The target is a Cupin 2 conserved barrel domain-containing protein from an Acidobacteriaceae bacterium.

Target sequence: MRTLFPAFGFLLCASLACAQGGGVVVYSTADLAKMSHELSQKGTPFASKDLERYKDHYTMLAHREATGSSEVHEHEADIFVITSGGGVLVSGGKVIHPETQKPGEIRGTGIEGGEKRTVASGDIVHIAAGVPHQLLIEKGKPVTYFVVKVTGQ

Starting binder sequence: QEEFEELTRMYRVLMRAARQFYRERLRRGGRGDDEDERQREGYMEELFVQKMMVREELAENPGNAEARRQLQELERMYDEMKAL

The predicted pose of the binder on its target:
């Protein structure tokens, strides 16, 4: 039985049913590959796409063509899932030439000291709030990774 | 040399996009929603990384006047984006 959508502007019966999807989102490997390709086409050293935002965390897909800044997130933990490529994760230590971008967010040019670990596709990385980190990228070997940022830390 | 040509191509793409975003944000009186704010932060990260790469070029080739010019423009755009 078809129900006519009366004069209300069609944001649509289907939207209501979709909103009740139980909070489940799936990104297939094909979805991730397509998004990674789109990010790589921007031609910039770093690109990202916001995915989902929730009360206490949000998700994004990140793509790097070159080593990025060192980072400290004072009130967010990071979980990375490497979906393609890899690099060397530097963690801990002391941020070199730190700049505050906004309250709780520091960027720098490198890390002095710290621990280095090779990461590759399929690896999962957890970085607690306040821990300095930097992902070192070898020229010509880009990385794509799924990120969960856990807020309120 | 080929590395600097690639760096310059990345610079041009980034600066065109960042300048367009900045001009559009100013047309709105500097206001933006949460998505617009995240986009601003994304540009700030891209600008920061590009500055790092150009600084490395200058460290290895201090006489590269074009790299010095690019760094000045990147610093200006970064500061303007931060002030939003």
């Amino acid at each position: 039985m078809r129900t006519l959508f009366p004069a209300f502007g069609f944001l649509l019966c289907a939207s209501l049913a979709c909103a009740q999807g139980g909070g489940v989102v799936v990104y297939s490997t094909a979805d991730l590959a397509k998004m990674s390709h789109e990010l790589s086409q921007k031609g910039t050293p770093f690109a990202s796409k916001d995915l989902e935002r929730y009360k206490d965390h949000y998700t994004m897909l990140a793509h790097r063509e070159a080593t990025g800044s060192s980072e400290v997130h004072e009130h967010e933990a990071d979980i990375f899932v490497i979906t393609s490529g890899g690099g060397v994760l530097v963690s801990g230590g002391k941020v070199i030439h730190p700049e505050t971008q906004k309250p709780g967010e520091i960027r720098g040019t490198g890390i002095e000291g710290g621990e280095k670990r090779t990461v590759a596709s399929g690896d999962i990385v957890h970085i607690a709030a306040g821990v300095p980190h930097q992902l070192l990228i070898e020229k010509g070997k880009p990385v794509t990774y799924f990120v969960v940022k856990v807020t309120g830390q | 040399q080929e590395e600097f040509e690639e760096l310059t191509r990345m610079y041009r793409v980034l600066m065109r996009a960042a300048r367009q975003f900045y001009r559009e944000r100013l047309r709105r009186g500097g206001r933006g929603d949460d998505e617009d704010e995240r986009q601003r932060e994304g540009y700030m990260e891209e600008l920061f990384v590009q500055k790092m790469m150009v600084r490395e070029e200058l460290a290895e080739n201090p006489g590269n006047a074009e790299a010095r010019r690019q760094l000045q423009e990147l610093e200006r755009m970064y500061d303007e984006m931060k002030a939003l």

All structures and binding outcomes described here are computed predictions, and none has been measured.

The first mutant is R38K/Y78N. In the starting binder, R38 on helix 2 forms a salt bridge with target D50 while lying near the like charge of target R53, and Y78 on helix 3 hydrogen-bonds to target Q101. The mutant ranks lower and cannot be placed reliably on the target, so the starting design stays. Lysine keeps the charge but lacks arginine's broad hydrogen-bonding group, and asparagine has less reach than tyrosine. Either change could be responsible.

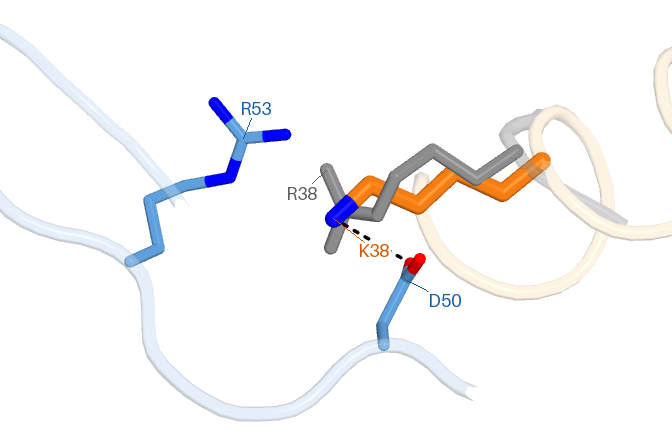
R38K near target D50 and R53, with the old side chain in gray, the new one in orange and target residues in blue. In every panel, a dashed line is a polar contact in that particular model; the text follows the consensus of the predictions, so the two can differ.

E45K/F48S changes the middle of binder helix 2. E45 packs on target F46 and forms salt bridges with target R64 and R107, close to target E71, while binder F48 lies against target S69, R107 and G108. By the model, this mutant is less likely to bind, and it is dropped. Its pose is uncertain, but a lysine facing arginines is plausibly repelled, and serine gives up most of the ring's packing surface.

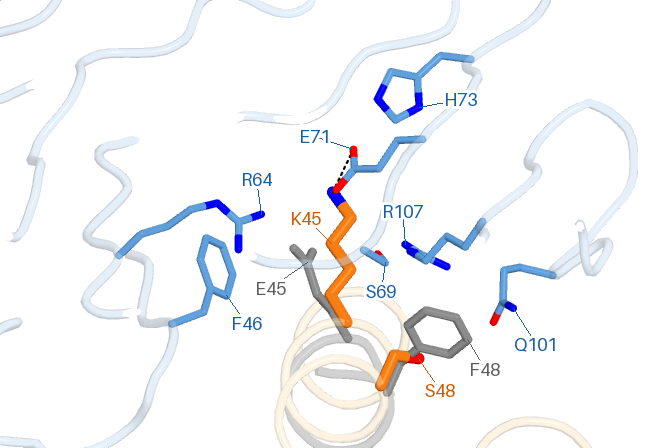
E45K and F48S with target F46, R64, S69, E71 and R107.

R38E/E45Q alters both the binder arginine that pairs with target D50 and the binder glutamate that pairs with target R64 and R107. Predicted affinity falls, and the starting design is kept. No dependable pose emerges. Placing an acid opposite D50 while neutralizing the partner of the arginines probably spoils the charge match, though the two effects cannot be separated.

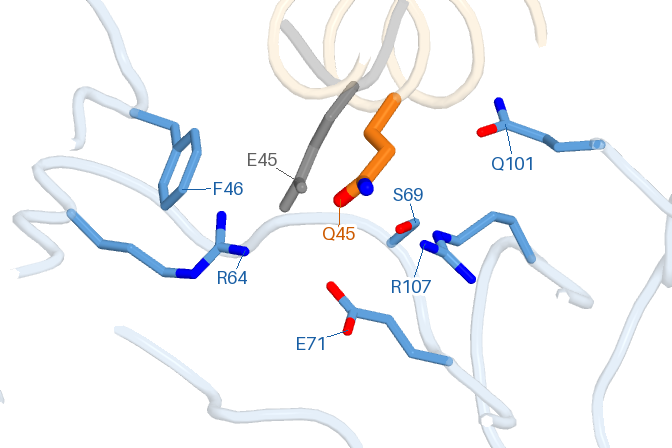
E45Q with target F46, R64, S69, E71 and R107.

G42E/F48R adds a side chain at binder G42, which has no lasting target contact, and replaces the ring that rests on target S69, R107 and G108. The modelled interaction gets stronger, making this the best design so far. Binder R48 still packs on target R107, but also hydrogen-bonds to target S69 and Q101 and forms a salt bridge with target E99. Binder E42 only grazes target F46 and S48. Elsewhere, binder E45 trades its salt bridge with target R107 for hydrogen bonds to the side chain and backbone of target S69, and binder Y78 lets go of target Q101. Arginine seems to suit this polar patch by combining packing with hydrogen bonding, but glutamate in place of glycine may also steady the helix, so neither edit can claim the gain alone.

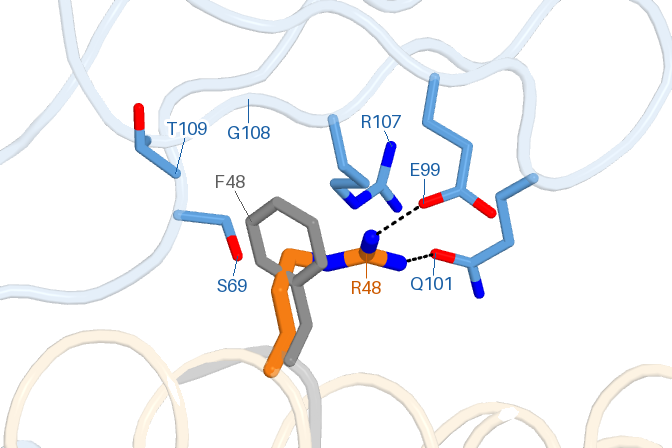
F48R with target S69, E99, Q101 and R107.

On this new background, E46F/R48H replaces binder E46, which forms a salt bridge with target K42 and packs on target F46, along with the arginine that reaches target S69, E99, Q101 and R107. The mutant ranks lower and is set aside. The binder's new F46 packs on target F46 but cannot pair with the lysine. Binder H48 keeps a hydrogen bond to target S69 and packs on S69, R107 and G108, yet no longer reaches E99 or Q101. Hydrogen bonds from binder E45 to the target S69 backbone and from binder Y78 to target E99 also disappear. The added ring packing apparently does not make up for the lost polar contacts.

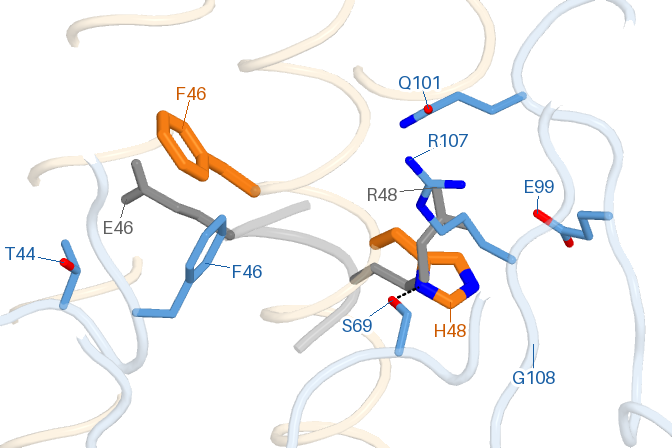
E46F and R48H with target F46, S69, E99, Q101 and R107.

E46N changes only the binder glutamate that touches target K42 and F46. Predicted affinity rises sharply, and the best design so far now carries G42E/E46N/F48R. Binder N46 packs on target P45 and F46 and hydrogen-bonds to the backbone of that phenylalanine. Binder L14 gains packing on target T44 and binder E42 on target A47, while binder E41 loses its packing on target K102. The likely explanation is that a short amide, able to donate as well as accept hydrogen bonds, fits against the exposed target backbone and lets neighboring residues settle. Target K42 is not left unpaired, since in this design it forms a salt bridge with binder E42.

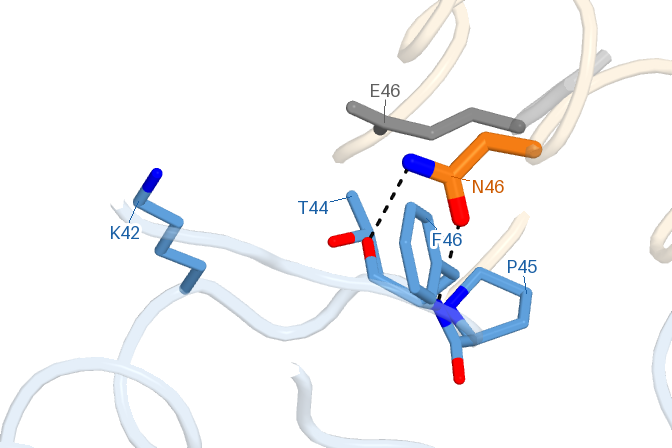
E46N with target K42, T44, P45 and F46.

M10F/M44L replaces two binder methionines. M10 on helix 1 packs on target T44 and P45, and M44 on helix 2 makes no consistent target contact. The ranking is about the same, and the edits are not kept. Binder F10 extends its contact to target G43 and E65, while binder L44 just brushes target Q101. The broader footprint brings no evident benefit.

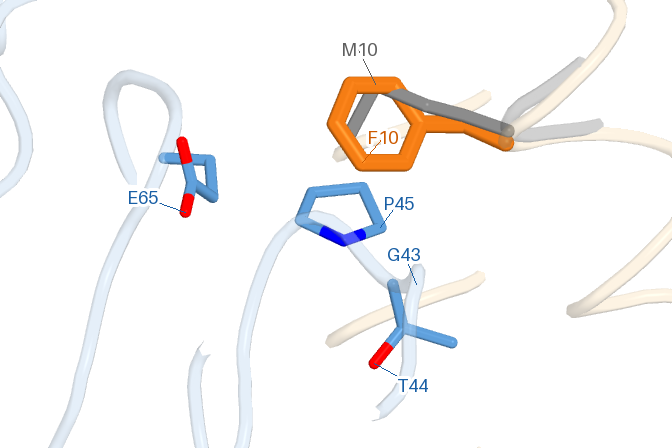
M10F with target G43, T44, P45 and E65.

R38V shortens the binder arginine that now hydrogen-bonds to target S48 and both packs and forms a salt bridge with target D50, near target R53. The modelled interaction gets much weaker, so R38 stays. Valine scarcely reaches D50 or R53, and binder M53 loses its packing on target A66. As a lone edit, this shows that position 38 matters in the model. The arginine's polar contacts probably outweigh any repulsion from target R53, and valine's poor fit to a helix may add to the loss.

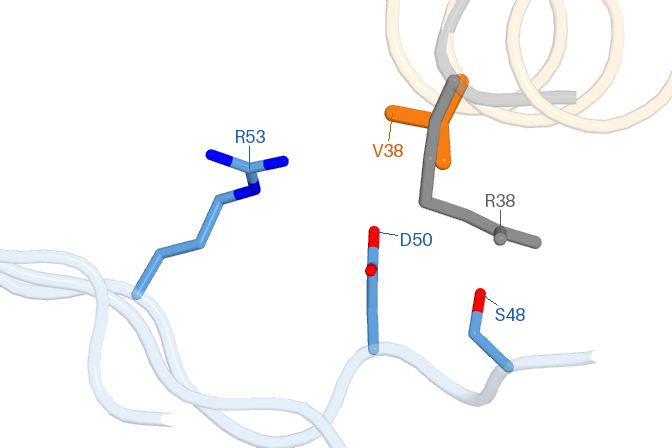
R38V with target S48, D50 and R53.

Q39E puts a negative charge on the next binder residue, a glutamine with no stable target contact. Predicted affinity is essentially unchanged, and Q39 is retained. The glutamate also stays clear of the target, which likely explains why its charge matters so little.

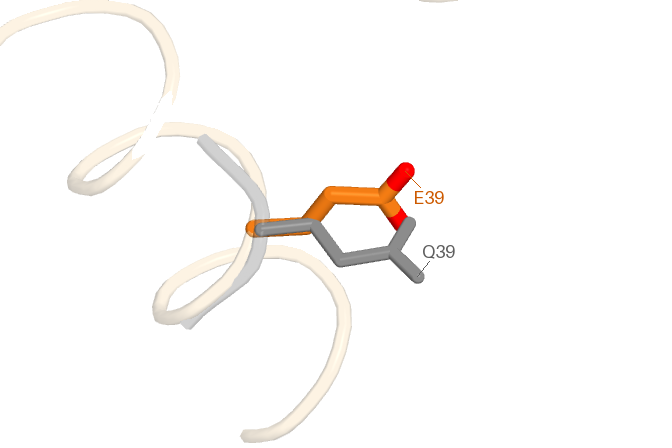
Q39E, with no target residue close enough to be drawn.

E35A removes a binder acid that lies near the like charge of target D50. By the model, the mutant is about as likely to bind as the best design so far, which stands. Alanine makes no regular contact with the target. Any repulsion it relieves appears minor, perhaps because binder R38 already offsets the charge of D50.

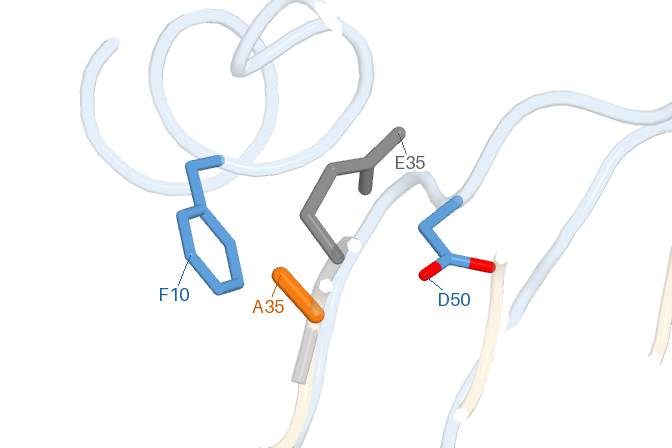
E35A with target F10 and D50.

V13A/V49I shrinks binder V13, which packs on target G43, and enlarges binder V49, which packs on target P45 and G68. This mutant ranks lower, and both valines stay. A13 hardly meets the target glycine, and I49 finds no new partners. Packing is also lost between binder M10 and target T44 and between binder M53 and target A66. Alanine may leave a gap, or isoleucine may nudge the binder away from the target's loops, but the pair does not reveal which.

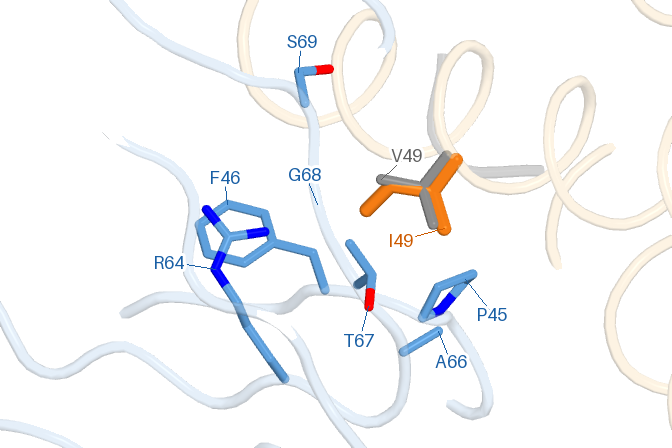
V49I with target P45, A66, G68 and their neighbors.

M44L is next tested alone, replacing a binder methionine that does not regularly touch the target. The modelled interaction is about as strong as before, and the edit is not adopted. Leucine again only skims target Q101, suggesting that this position lies at the margin of the interface.

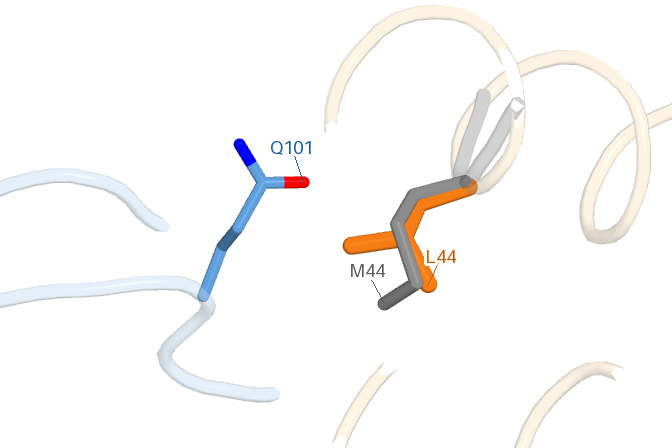
M44L with target Q101.

N46H/R48Q changes binder N46, which packs on target P45 and F46 and bonds to the latter's backbone, together with binder R48. In the best design so far, that arginine hydrogen-bonds to target S69 and Q101 and packs on target R107 despite their shared charge. Predicted affinity falls steeply, and the mutant is discarded. The model finds no reliable binding arrangement. Histidine may be too bulky for the asparagine's site and glutamine too short to span the arginine's partners, although neither idea can be checked against a trustworthy pose.

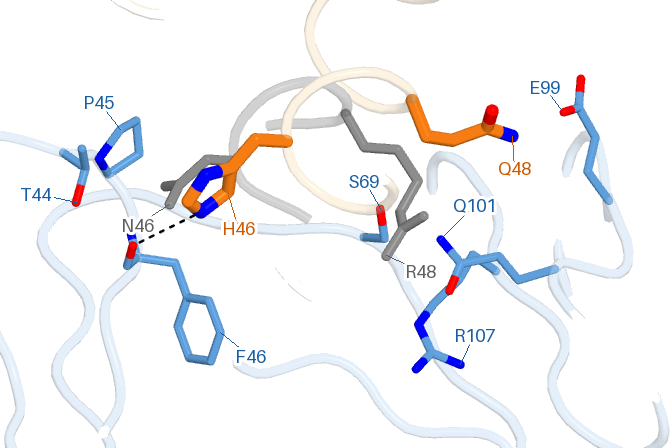
N46H and R48Q with target P45, F46, S69, Q101 and R107.

M10F on its own replaces the binder methionine lying on target T44 and P45. The mutant ranks about level with the best design so far, and methionine is kept. The ring once more adds contact with target G43 and E65, perhaps too superficially to help. With M44L also neutral alone, their earlier combination is unlikely to hide a gain cancelled by a loss.

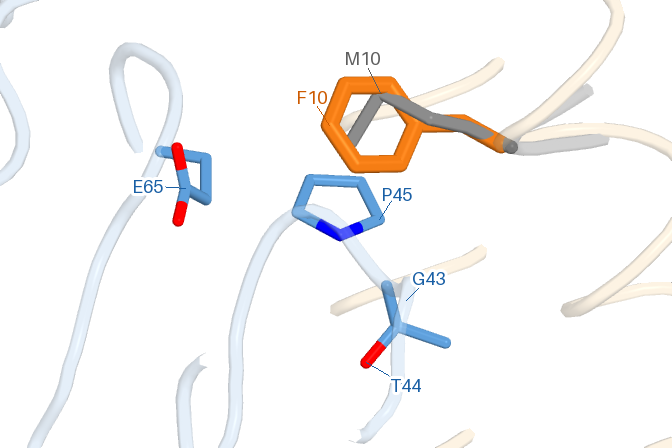
M10F as a single edit, with target G43, T44, P45 and E65.

R38Y/N46I replaces the binder arginine at target S48 and D50 and the binder asparagine at target P45 and F46. The model rates this mutant less likely to bind, so neither edit is carried forward. Binder Y38 preserves the hydrogen bond to S48 and the packing on D50, but not the salt bridge. Binder I46 packs on target T44, P45 and F46, but its side chain cannot hydrogen-bond to their backbone. Binder M10 and L14 both lose contact with target T44. Each new residue keeps some packing while giving up a specific polar interaction, and either loss could explain the decline.

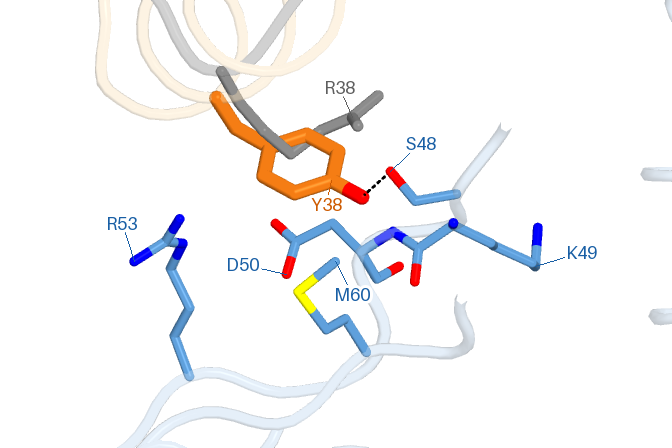
R38Y with target S48, D50 and R53.

E42Y/E45K replaces two binder glutamates. E42 forms a salt bridge with target K42, packs on target F46 and A47, and hydrogen-bonds to the side chain and backbone of target S48. E45 pairs with target R64, packs on target F46 and hydrogen-bonds to target S69, with target E71 nearby. The mutant ranks far lower and is not kept. It has no credible predicted pose. Tyrosine probably cannot reproduce the network around position 42, and lysine would face the positive charge of target R64. Every mutant that replaces E45 fares worse, though each also carries another edit.

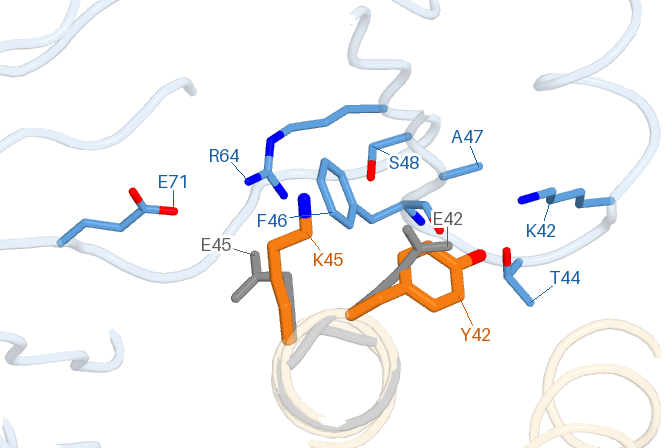
E42Y and E45K, laid onto the earlier design's pose, with target K42, F46, S48, R64 and E71.

The best design overall is G42E/E46N/F48R, which ranks far higher than the starting binder and has a confidently predicted interface.

Final binder sequence: QEEFEELTRMYRVLMRAARQFYRERLRRGGRGDDEDERQREEYMENLRVQKMMVREELAENPGNAEARRQLQELERMYDEMKAL

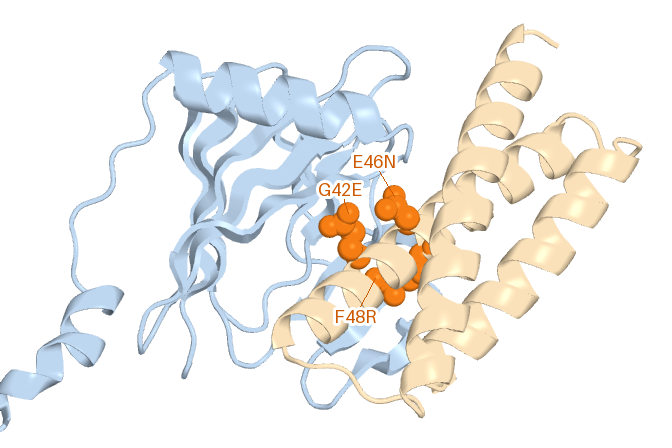
The whole final complex, with the target in pale blue, the binder in pale orange and side chains that differ from the start as orange spheres.

Against this target, the predictions favor a binder whose helix 2 presents well-matched polar side chains. Single edits give the clearest support for a long, positive arginine at 38, facing target S48 and D50, and a short asparagine at 46, bonding to the backbone of target F46. Paired edits support acids at 42, for target K42 and S48, and at 45, for target R64 and S69, along with an arginine at 48 that spans target S69 and Q101.

Around these, the modelled interface uses nonpolar packing from binder M10, V13, L14, V49 and M53 on the target loops at G43 to P45 and A66 to G68. Binder positions 10, 35, 39 and 44 tolerate the substitutions tried without a predicted gain. The predictions argue against losing the arginine at 38, neutralizing or reversing the charge at 45, shortening the side chain at 48, resizing the valines at 13 and 49 together, and trading the polar contacts at 42 or 46 for bulk.